# Interface substitutions in a nanobody against a STAS domain-containing protein

The target is a STAS domain-containing protein from Actinomycetota.

Target sequence, possibly a single domain of the protein: MGMALVHVTRIGTQVVVRLTGELGDAASAELDRAFDEVRVLASSLVAVDLQDVELVEGAGLDFIARLHACWRVKLLNAPTGLRARLASTG

Starting nanobody, numbered sequentially along the chain: EVQLVESGGGLVQAGESLRLSCAASGSISEIESAGWYRQPPGKQREGVAAILDDILILYAESVKGRFAISKANAKNTVYLQMNSLRPEDTAVYYCKVDDENGPYWGQGTQVTVSS

The two are predicted to dock like this:
């Protein structure tokens, strides 16, 4: 059972959202808090750092979709294994 | 200046299919991410499908298995294949495309599904 952490930081004109661990429905409250934080800070670009992500599903996927609905989104540092899992998720 | 032109909308019966296209022209750079969003009558705009950085493909739960998003970067075009359409899919559909300079939105195309 992995813990989920969502850390939001502003760097210049960009907002960076670092996702750590397993981002699923159990992380919904943390993800909702982070989205509100992004809304306050973001102006145009939101970068989502995936370096330490073990799994993204359910609420985690919804979170990324919600970000993309509002801002330009870049996905950073996605591990090769994570990319394969995300591409095969239906 | 970048222009997005959506096409392929219209009036169809429940159970039929439509394919939406979104062609980007002008000073567009390489498309990084793209998506389709819709605004049902009297409701807020909601996400339908997105391709993010060629890493993540997302679908709203209500369209999963019925809709398929794709893009052809050589043509600067994004597509949404919509199968098994339902009356609740009725909405104005908007294409969103991101390149290095920012997001761009289309003007919208109406999709109306009769029961």
């Amino acid at each position: 059972m992995g813990m989920a952490l969502v850390h939001v930081t502003r760097i210049g004109t960009q907002v960076v959202v670092r996702l750590t661990g397993e981002l699923g429905d159990a992380a919904s409250a943390e993800l909702d808090r982070a989205f509100d934080e992004v809304r306050v800070l973001a102006s145009s670009l939101v970068a989502v750092d995936l370096q330490d992500v073990e799994l993204v599903e359910g609420a985690g996927l919804d979170f990324i979709a919600r970000l993309h609905a509002c801002w330009r989104v870049k996905l950073l540092n996605a591990p090769t294994g994570l990319r394969a899992r995300l591409a095969s998720t239906g | 200046e970048v222009q997005l032109v959506e096409s392929g909308g219209g009036l169809v019966q429940a159970g039929e299919s439509l394919r939406l296209s979104c062609a980007a022209s002008g000073s567009i750079s390489e498309i990084e991410s793209a998506g389709w969003y819709r605004q049902p009558p009297g409701k807020q705009r909601e996400g339908v499908a997105a391709i993010l950085d060629d890493i993540l493909i997302l679908y709203a739960e209500s369209v999963k298995g019925r809709f398929a998003i794709s893009k052809a970067n050589a043509k600067n075009t994004v597509y949404l294949q919509m199968n098994s359409l339902r009356p609740e899919d009725t909405a104005v559909y908007y294409c969103k495309v991101d390149d290095e300079n920012g997001p761009y939105w289309g003007q919208g195309t109406q999709v109306t599904v009769s029961s």

Every structure and binding outcome described here is a computational prediction, and none has been measured.

## CDR2 and the target helices

The first step makes L56G in the binder's CDR2, which probably leaves it binding far less tightly. The leucine lies among target L61, I64, L75 and L86, whereas the glycine variant cannot be placed reliably on the target. Removing the side chain presumably leaves this hydrophobic patch unfilled. The starting sequence remains the working design.

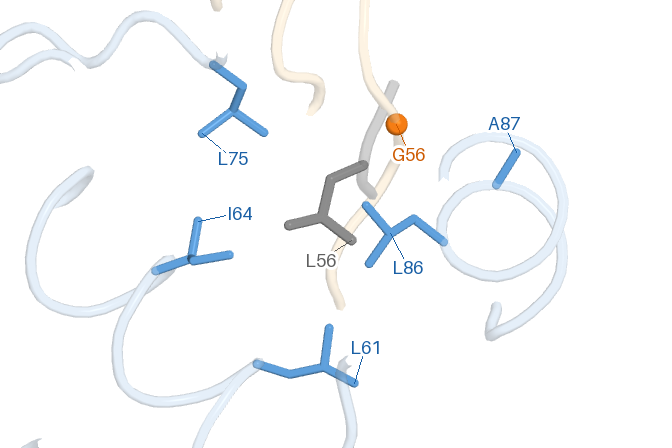
L56G beside target L61, I64, L75 and L86, with the old side chain in gray, the new residue in orange and target residues in blue. The close-ups each come from a single predicted structure, whose polar contacts are dashed; the text follows the consensus of the predictions, so the two can differ.

The second step combines L52G and L56F in CDR2. Modeling suggests a large loss of affinity, and neither is kept. Binder L52 normally meets target H68 and L75, adjoining the patch covered by binder L56, but the variant has no dependable bound structure. A cavity at 52, crowding at 56 or both could be responsible.

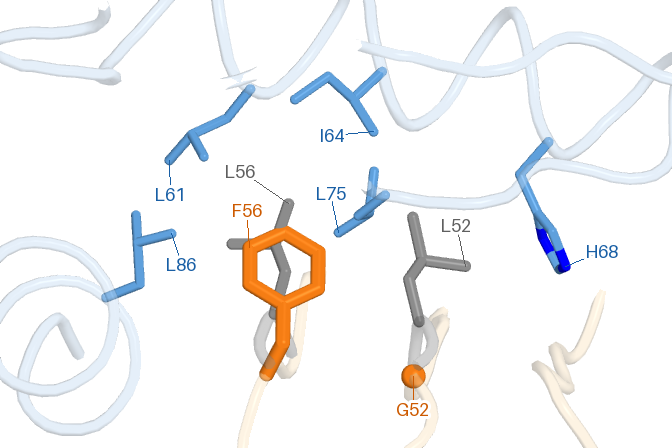
L52G and L56F laid onto the earlier pose, with target L61, I64, H68, L75 and L86.

As a variant of the working design, L58Y in CDR2 is predicted to be a much stronger binder. The tyrosine preserves contact with target L61 and A65, gives up I64, and reaches D62 with a hydrogen bond. A ring bearing a hydroxyl appears well suited to a helix face where nonpolar residues border an acid. Elsewhere, binder I55 gains a backbone hydrogen bond with target A87, while binder Y37 loses its bond to the backbone of target A69. L58Y is carried forward.

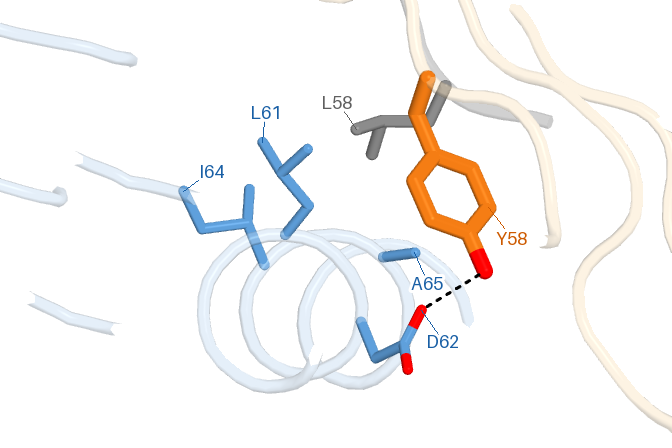
L58Y beside target L61, D62, I64 and A65.

The next step, I55D in CDR2, probably leaves the binder holding the target far less tightly. The isoleucine rests against target L75 and R83, and with aspartate no reliable complex emerges. Although an acid could in principle pair with R83, the likely cost of losing nonpolar contact and placing a charge beside L75 seems to dominate. I55 stays.

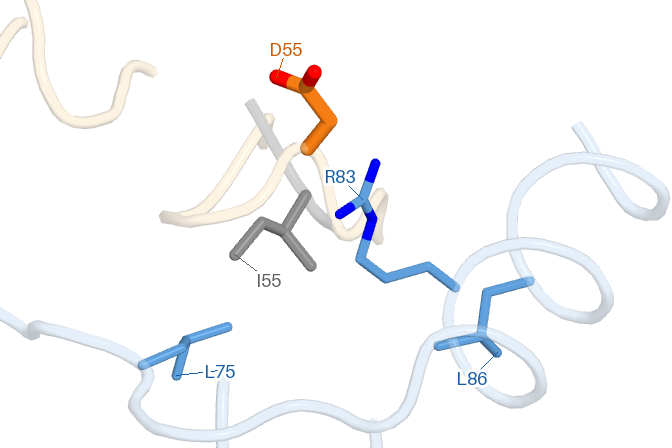
I55D beside target L75, R83 and L86.

## The surface around target H68

Modeling suggests that, upon K96N in CDR3, the binder loses much of its affinity. The lysine lies along target H68 and hydrogen bonds to the backbone of H68 and W71, where the helix ends. Asparagine is probably too short to do the same, although the variant's placement is too uncertain to show this. The lysine is retained.

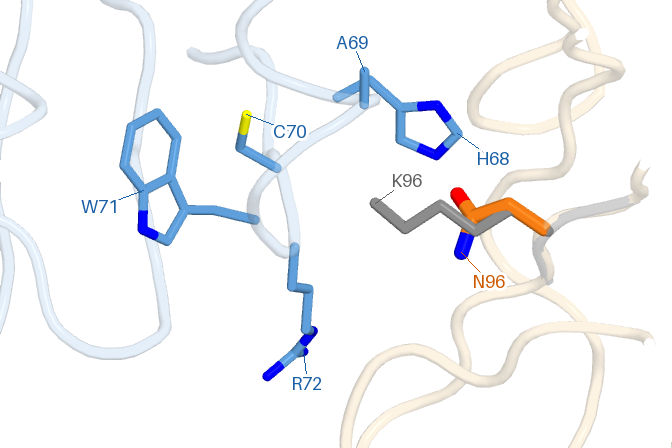
K96N laid onto the earlier pose, with target H68, A69, C70, W71 and R72.

The variant combining G35A in CDR1 with L52W in CDR2 is predicted to be a weaker binder. Position 35 only grazes target H68 with either residue. The tryptophan adds target I64 and A65 to the leucine's contacts, but binder D53 loses its salt bridge and packing with target K74, and binder Y37 no longer rests against H68. The large ring may displace its neighbors, though its effect is not isolated. Both substitutions are dropped.

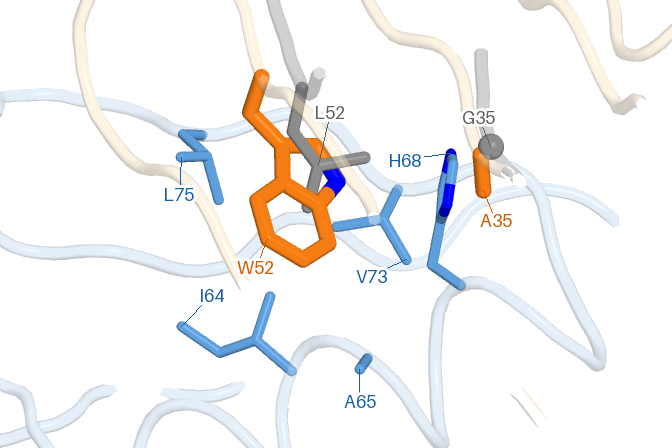
G35A and L52W with target I64, A65, H68, V73 and L75.

L52I, at the same CDR2 position, probably leaves the binder binding more tightly. Isoleucine keeps target H68 and L75 and adds I64 and V73, spanning helix and strand. Binder S33 now meets target H68, binder D53 leans on target L75, and binder Y37 regains its bond to the target A69 backbone. Because leucine and isoleucine are isomers, the benefit seems to come from shape. L52I joins the working design.

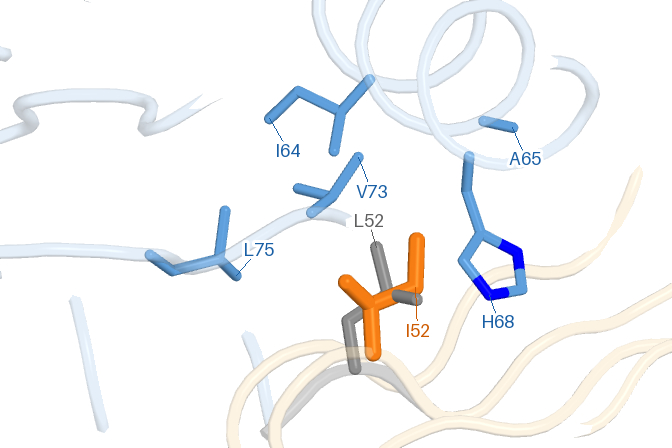
L52I among target I64, A65, H68, V73 and L75.

## The target strand and the flanking loops

The following step pairs I57H in CDR2 with P103F in CDR3, and modeling suggests that the binder gains affinity. Histidine behaves as isoleucine does, touching target A87 and sharing a backbone hydrogen bond with L86. The proline has no persistent partner, whereas phenylalanine lies against target W71 and R72, both good partners for an aromatic ring. Binder D98 also gains a hydrogen bond to the target V73 backbone. The contacts point toward F103, but the paired change cannot settle the credit. Both are carried forward.

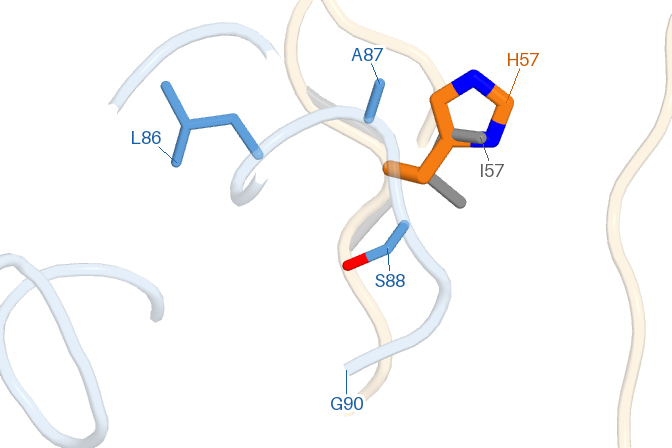
I57H beside target L86, A87, S88 and G90.

As a variant of the working design, E32W in CDR1 is expected to be a weaker binder. The glutamate forms salt bridges with R72 and K74 on the target strand. Tryptophan touches the same residues but cannot balance their charge, which suggests that electrostatic pairing matters more here than added surface. E32 is kept.

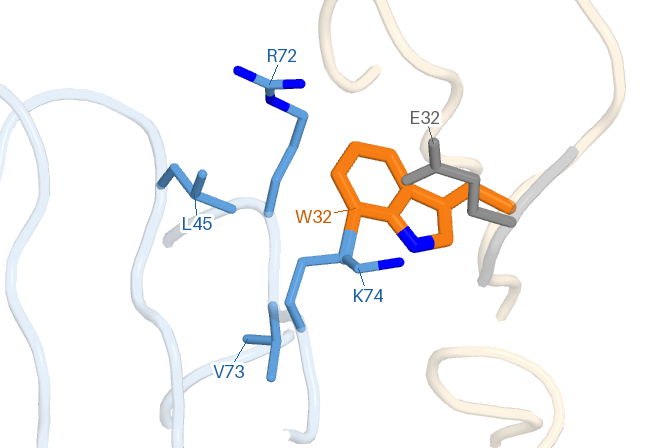
E32W beside target L45, R72, V73 and K74.

## The hydrophobic patch and the adjoining helix face

L56S in CDR2 probably leaves the binder binding less tightly. In the working design the leucine contacts target L61, I64 and L86, of which serine reaches only L86. As with glycine, a small residue appears unable to cover the hydrophobic patch, and the leucine remains.

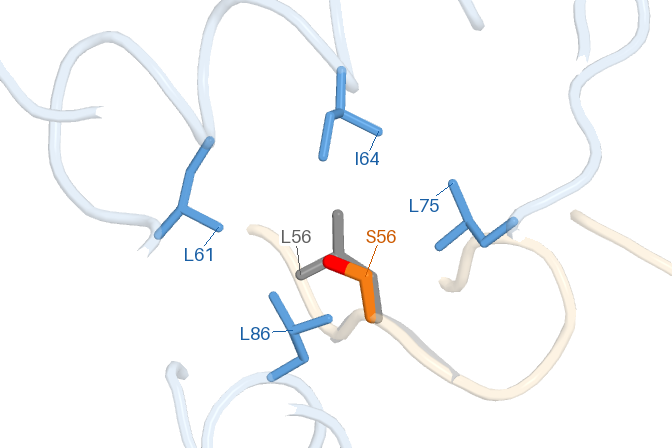
L56S with target L61, I64, L75 and L86.

Upon I52K in CDR2 together with D98T in CDR3, the modeled affinity falls sharply. Binder I52 sits among target I64, H68, V73 and L75, while binder D98 touches target R72 and hydrogen bonds to H68 and the V73 backbone. The variant yields no trustworthy arrangement. Burial of a lysine charge and loss of the aspartate's bonds are both plausible causes, and neither substitution is adopted.

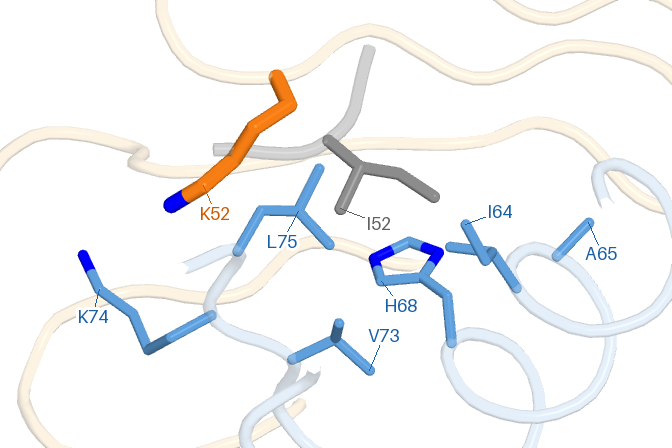
I52K laid onto the earlier pose, with target I64, H68, V73 and L75.

Carrying both H57P and Y58L in CDR2, the next variant is predicted to be a much weaker binder. Proline, which has no amide hydrogen, still touches target L86 but loses the backbone bond to it and the contact with A87. Leucine at 58 exchanges target D62 for I64. The salt bridge from binder E32 to target K74 also disappears, as do the contacts of binder I52 with target I64 and binder I55 with target L86. Either substitution could contribute, and the pair is discarded.

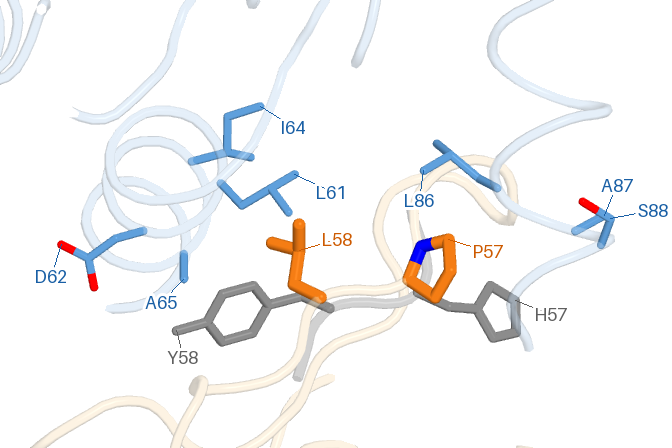
H57P and Y58L with target L61, D62, I64, A65, L86 and A87.

Y58L alone probably also leaves the binder binding far less tightly. Leucine keeps target L61 and A65 but cannot hydrogen bond to D62. Binder Y37 loses its bond to the target A65 backbone and binder I52 parts from target I64, although binder L56 picks up target L75. The reversion supports the value of tyrosine, which stays. It could also account for the preceding result, leaving the proline's own cost unknown.

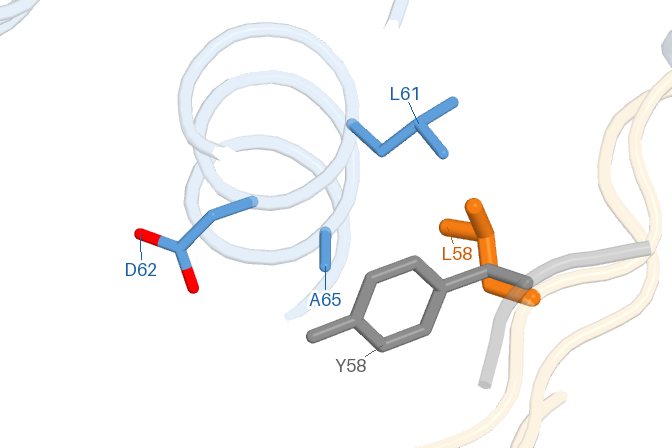
Y58L beside target L61, D62 and A65.

Modeling suggests that, upon I52F and Y59H in CDR2, the binder loses affinity. Phenylalanine trades target V73 for A65, and position 59 loses a marginal contact with target T89 and G90. Nearby, binder I55 gains target A78 but loses L86 and its backbone bond with A87, while binder L56 shifts from target I64 to L75. As with tryptophan, a ring at 52 may disturb the loop, but Y59H could share the responsibility. The working design is unchanged.

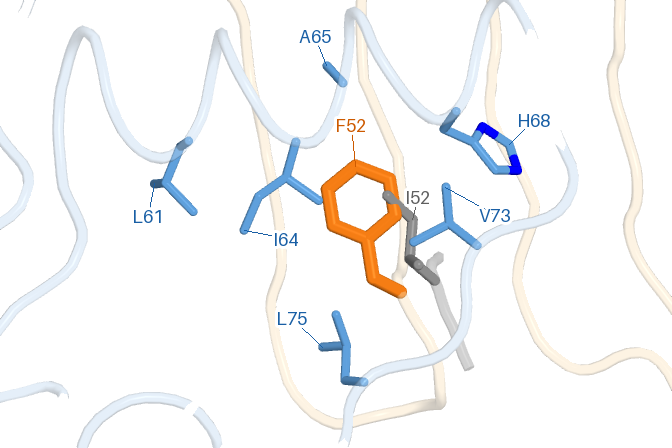
I52F among target I64, A65, H68, V73 and L75.

## CDR3 and CDR2 along the helix ends and strand

As a variant of the working design, K96T in CDR3 is predicted to be a far weaker binder. Threonine only brushes target H68 and makes none of the lysine's bonds to the H68 and W71 backbone. Binder F103 gains contact with target H68 and A69, but binder Y37 loses its packing against H68 and binder D98 its bond to target V73. Together with K96N, this suggests that the site needs a long hydrogen-bond donor, whose positive charge may also suit the carbonyls at the helix end. K96 stays.

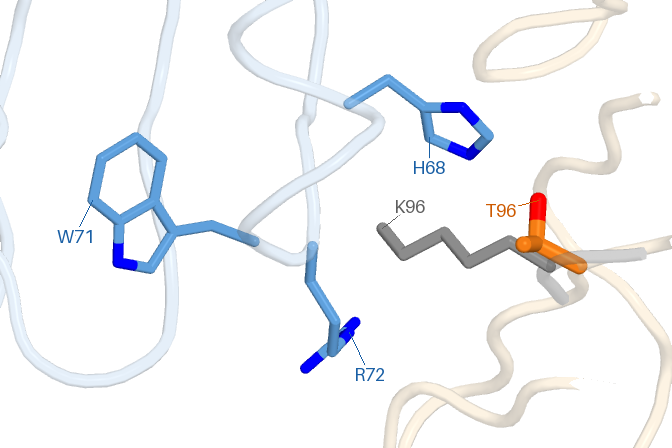
K96T beside target H68, W71 and R72.

F103W in CDR3 probably leaves the binder binding about as tightly as before. Tryptophan preserves the contacts with target W71 and R72 and extends to S44 in a nearby loop. The smaller ring apparently supplies what this site can use, and the working design keeps phenylalanine.

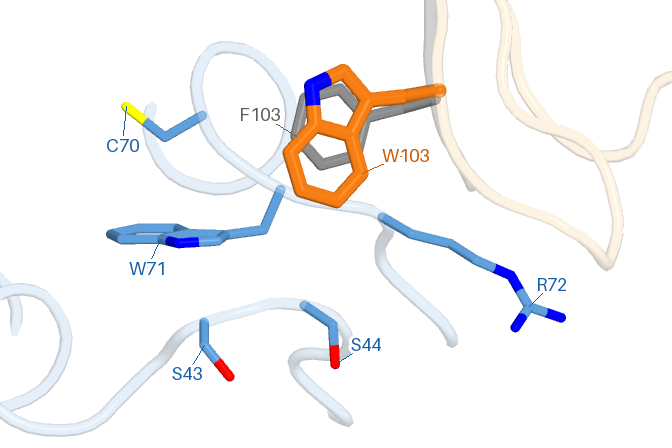
F103W with target S44, C70, W71 and R72.

Modeling suggests that, upon H57L in CDR2, the binder roughly retains its affinity. Leucine maintains the backbone bond with target L86 and the contact with A87, and its backbone adds a bond to T89 without evident benefit. Isoleucine, histidine and leucine all pair with L86 alike, so this position seems to act chiefly through its main chain. H57 remains.

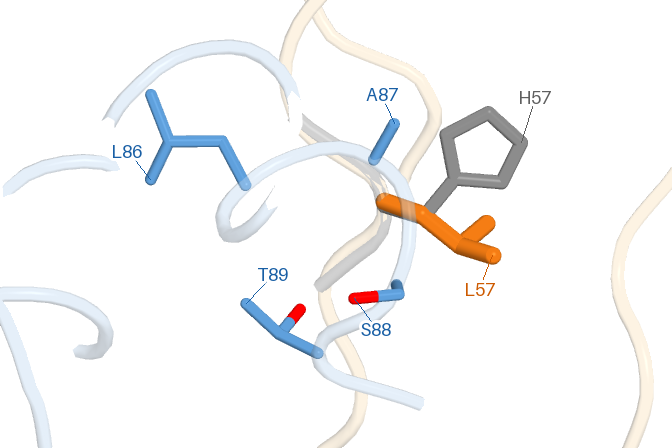
H57L beside target L86, A87, S88 and T89.

The variant combining I52R in CDR2 with F103G in CDR3 is predicted to be a much weaker binder. It has no reliable bound structure, so only the former contacts offer guidance. Arginine brings a large charged group to the mostly nonpolar site around target I64, V73 and L75, and glycine removes the ring beside target W71 and R72. The effects cannot be separated, and neither substitution is kept.

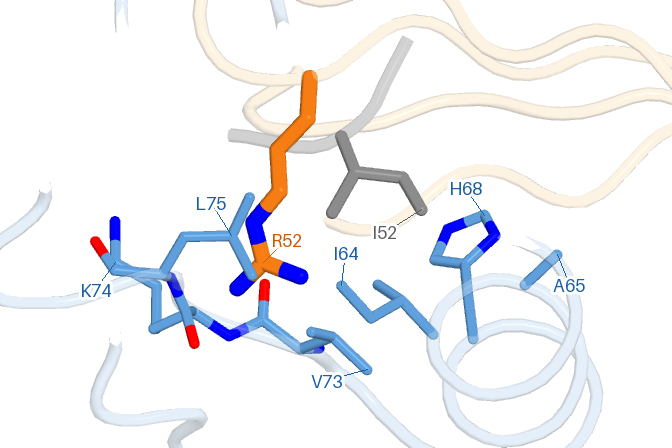
I52R laid onto the earlier pose, with target I64, H68, V73, K74 and L75.

## The interface as a whole

The best design carries L52I, I57H, L58Y and P103F. Its complex is modeled with confidence, and it is predicted to bind far more tightly than the starting nanobody.

Its sequence is: EVQLVESGGGLVQAGESLRLSCAASGSISEIESAGWYRQPPGKQREGVAAIIDDILHYYAESVKGRFAISKANAKNTVYLQMNSLRPEDTAVYYCKVDDENGFYWGQGTQVTVSS

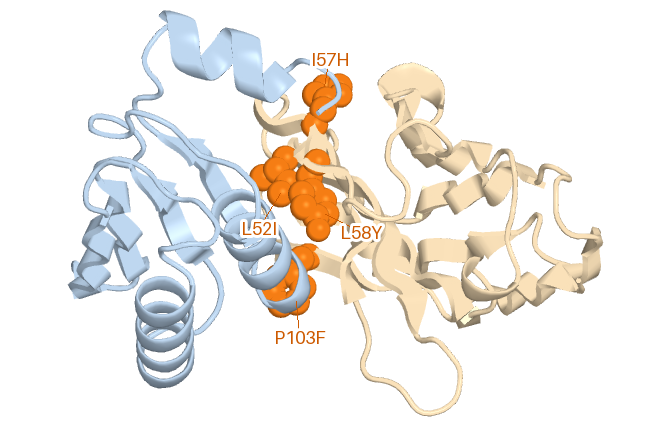
The whole final complex, with the target in pale blue, the binder in pale orange and the side chains that differ from the start as orange spheres.

The predictions favor a binder whose CDR2 covers the target's nonpolar surface, formed by L61, I64, V73, L75 and L86, with medium-sized aliphatic side chains: isoleucine at 52 and 55 and leucine at 56. At the edge of that surface they strongly favor tyrosine over leucine at 58, where it can hydrogen bond to target D62.

Around this center, the favored residues are lysine at binder position 96, reaching the backbone of target H68 and W71, and glutamate at 32, facing target R72 and K74. Binder Y37, D53 and D98 add polar contacts with target H68 and the strand, although none is varied alone. There is more latitude at 103, where phenylalanine and tryptophan perform alike, and at 57, where histidine and leucine both preserve the backbone pairing.

The predictions disfavor small residues at 56, an acid at 55, shorter neutral side chains at 96 and an aromatic ring in place of the charge at 32. Glycine, aromatic or basic residues at 52 and proline at 57 also seem best avoided, though that evidence comes only from paired substitutions. Overall, the models favor side chains that match the local shape and charge of the target while leaving neighboring contacts intact.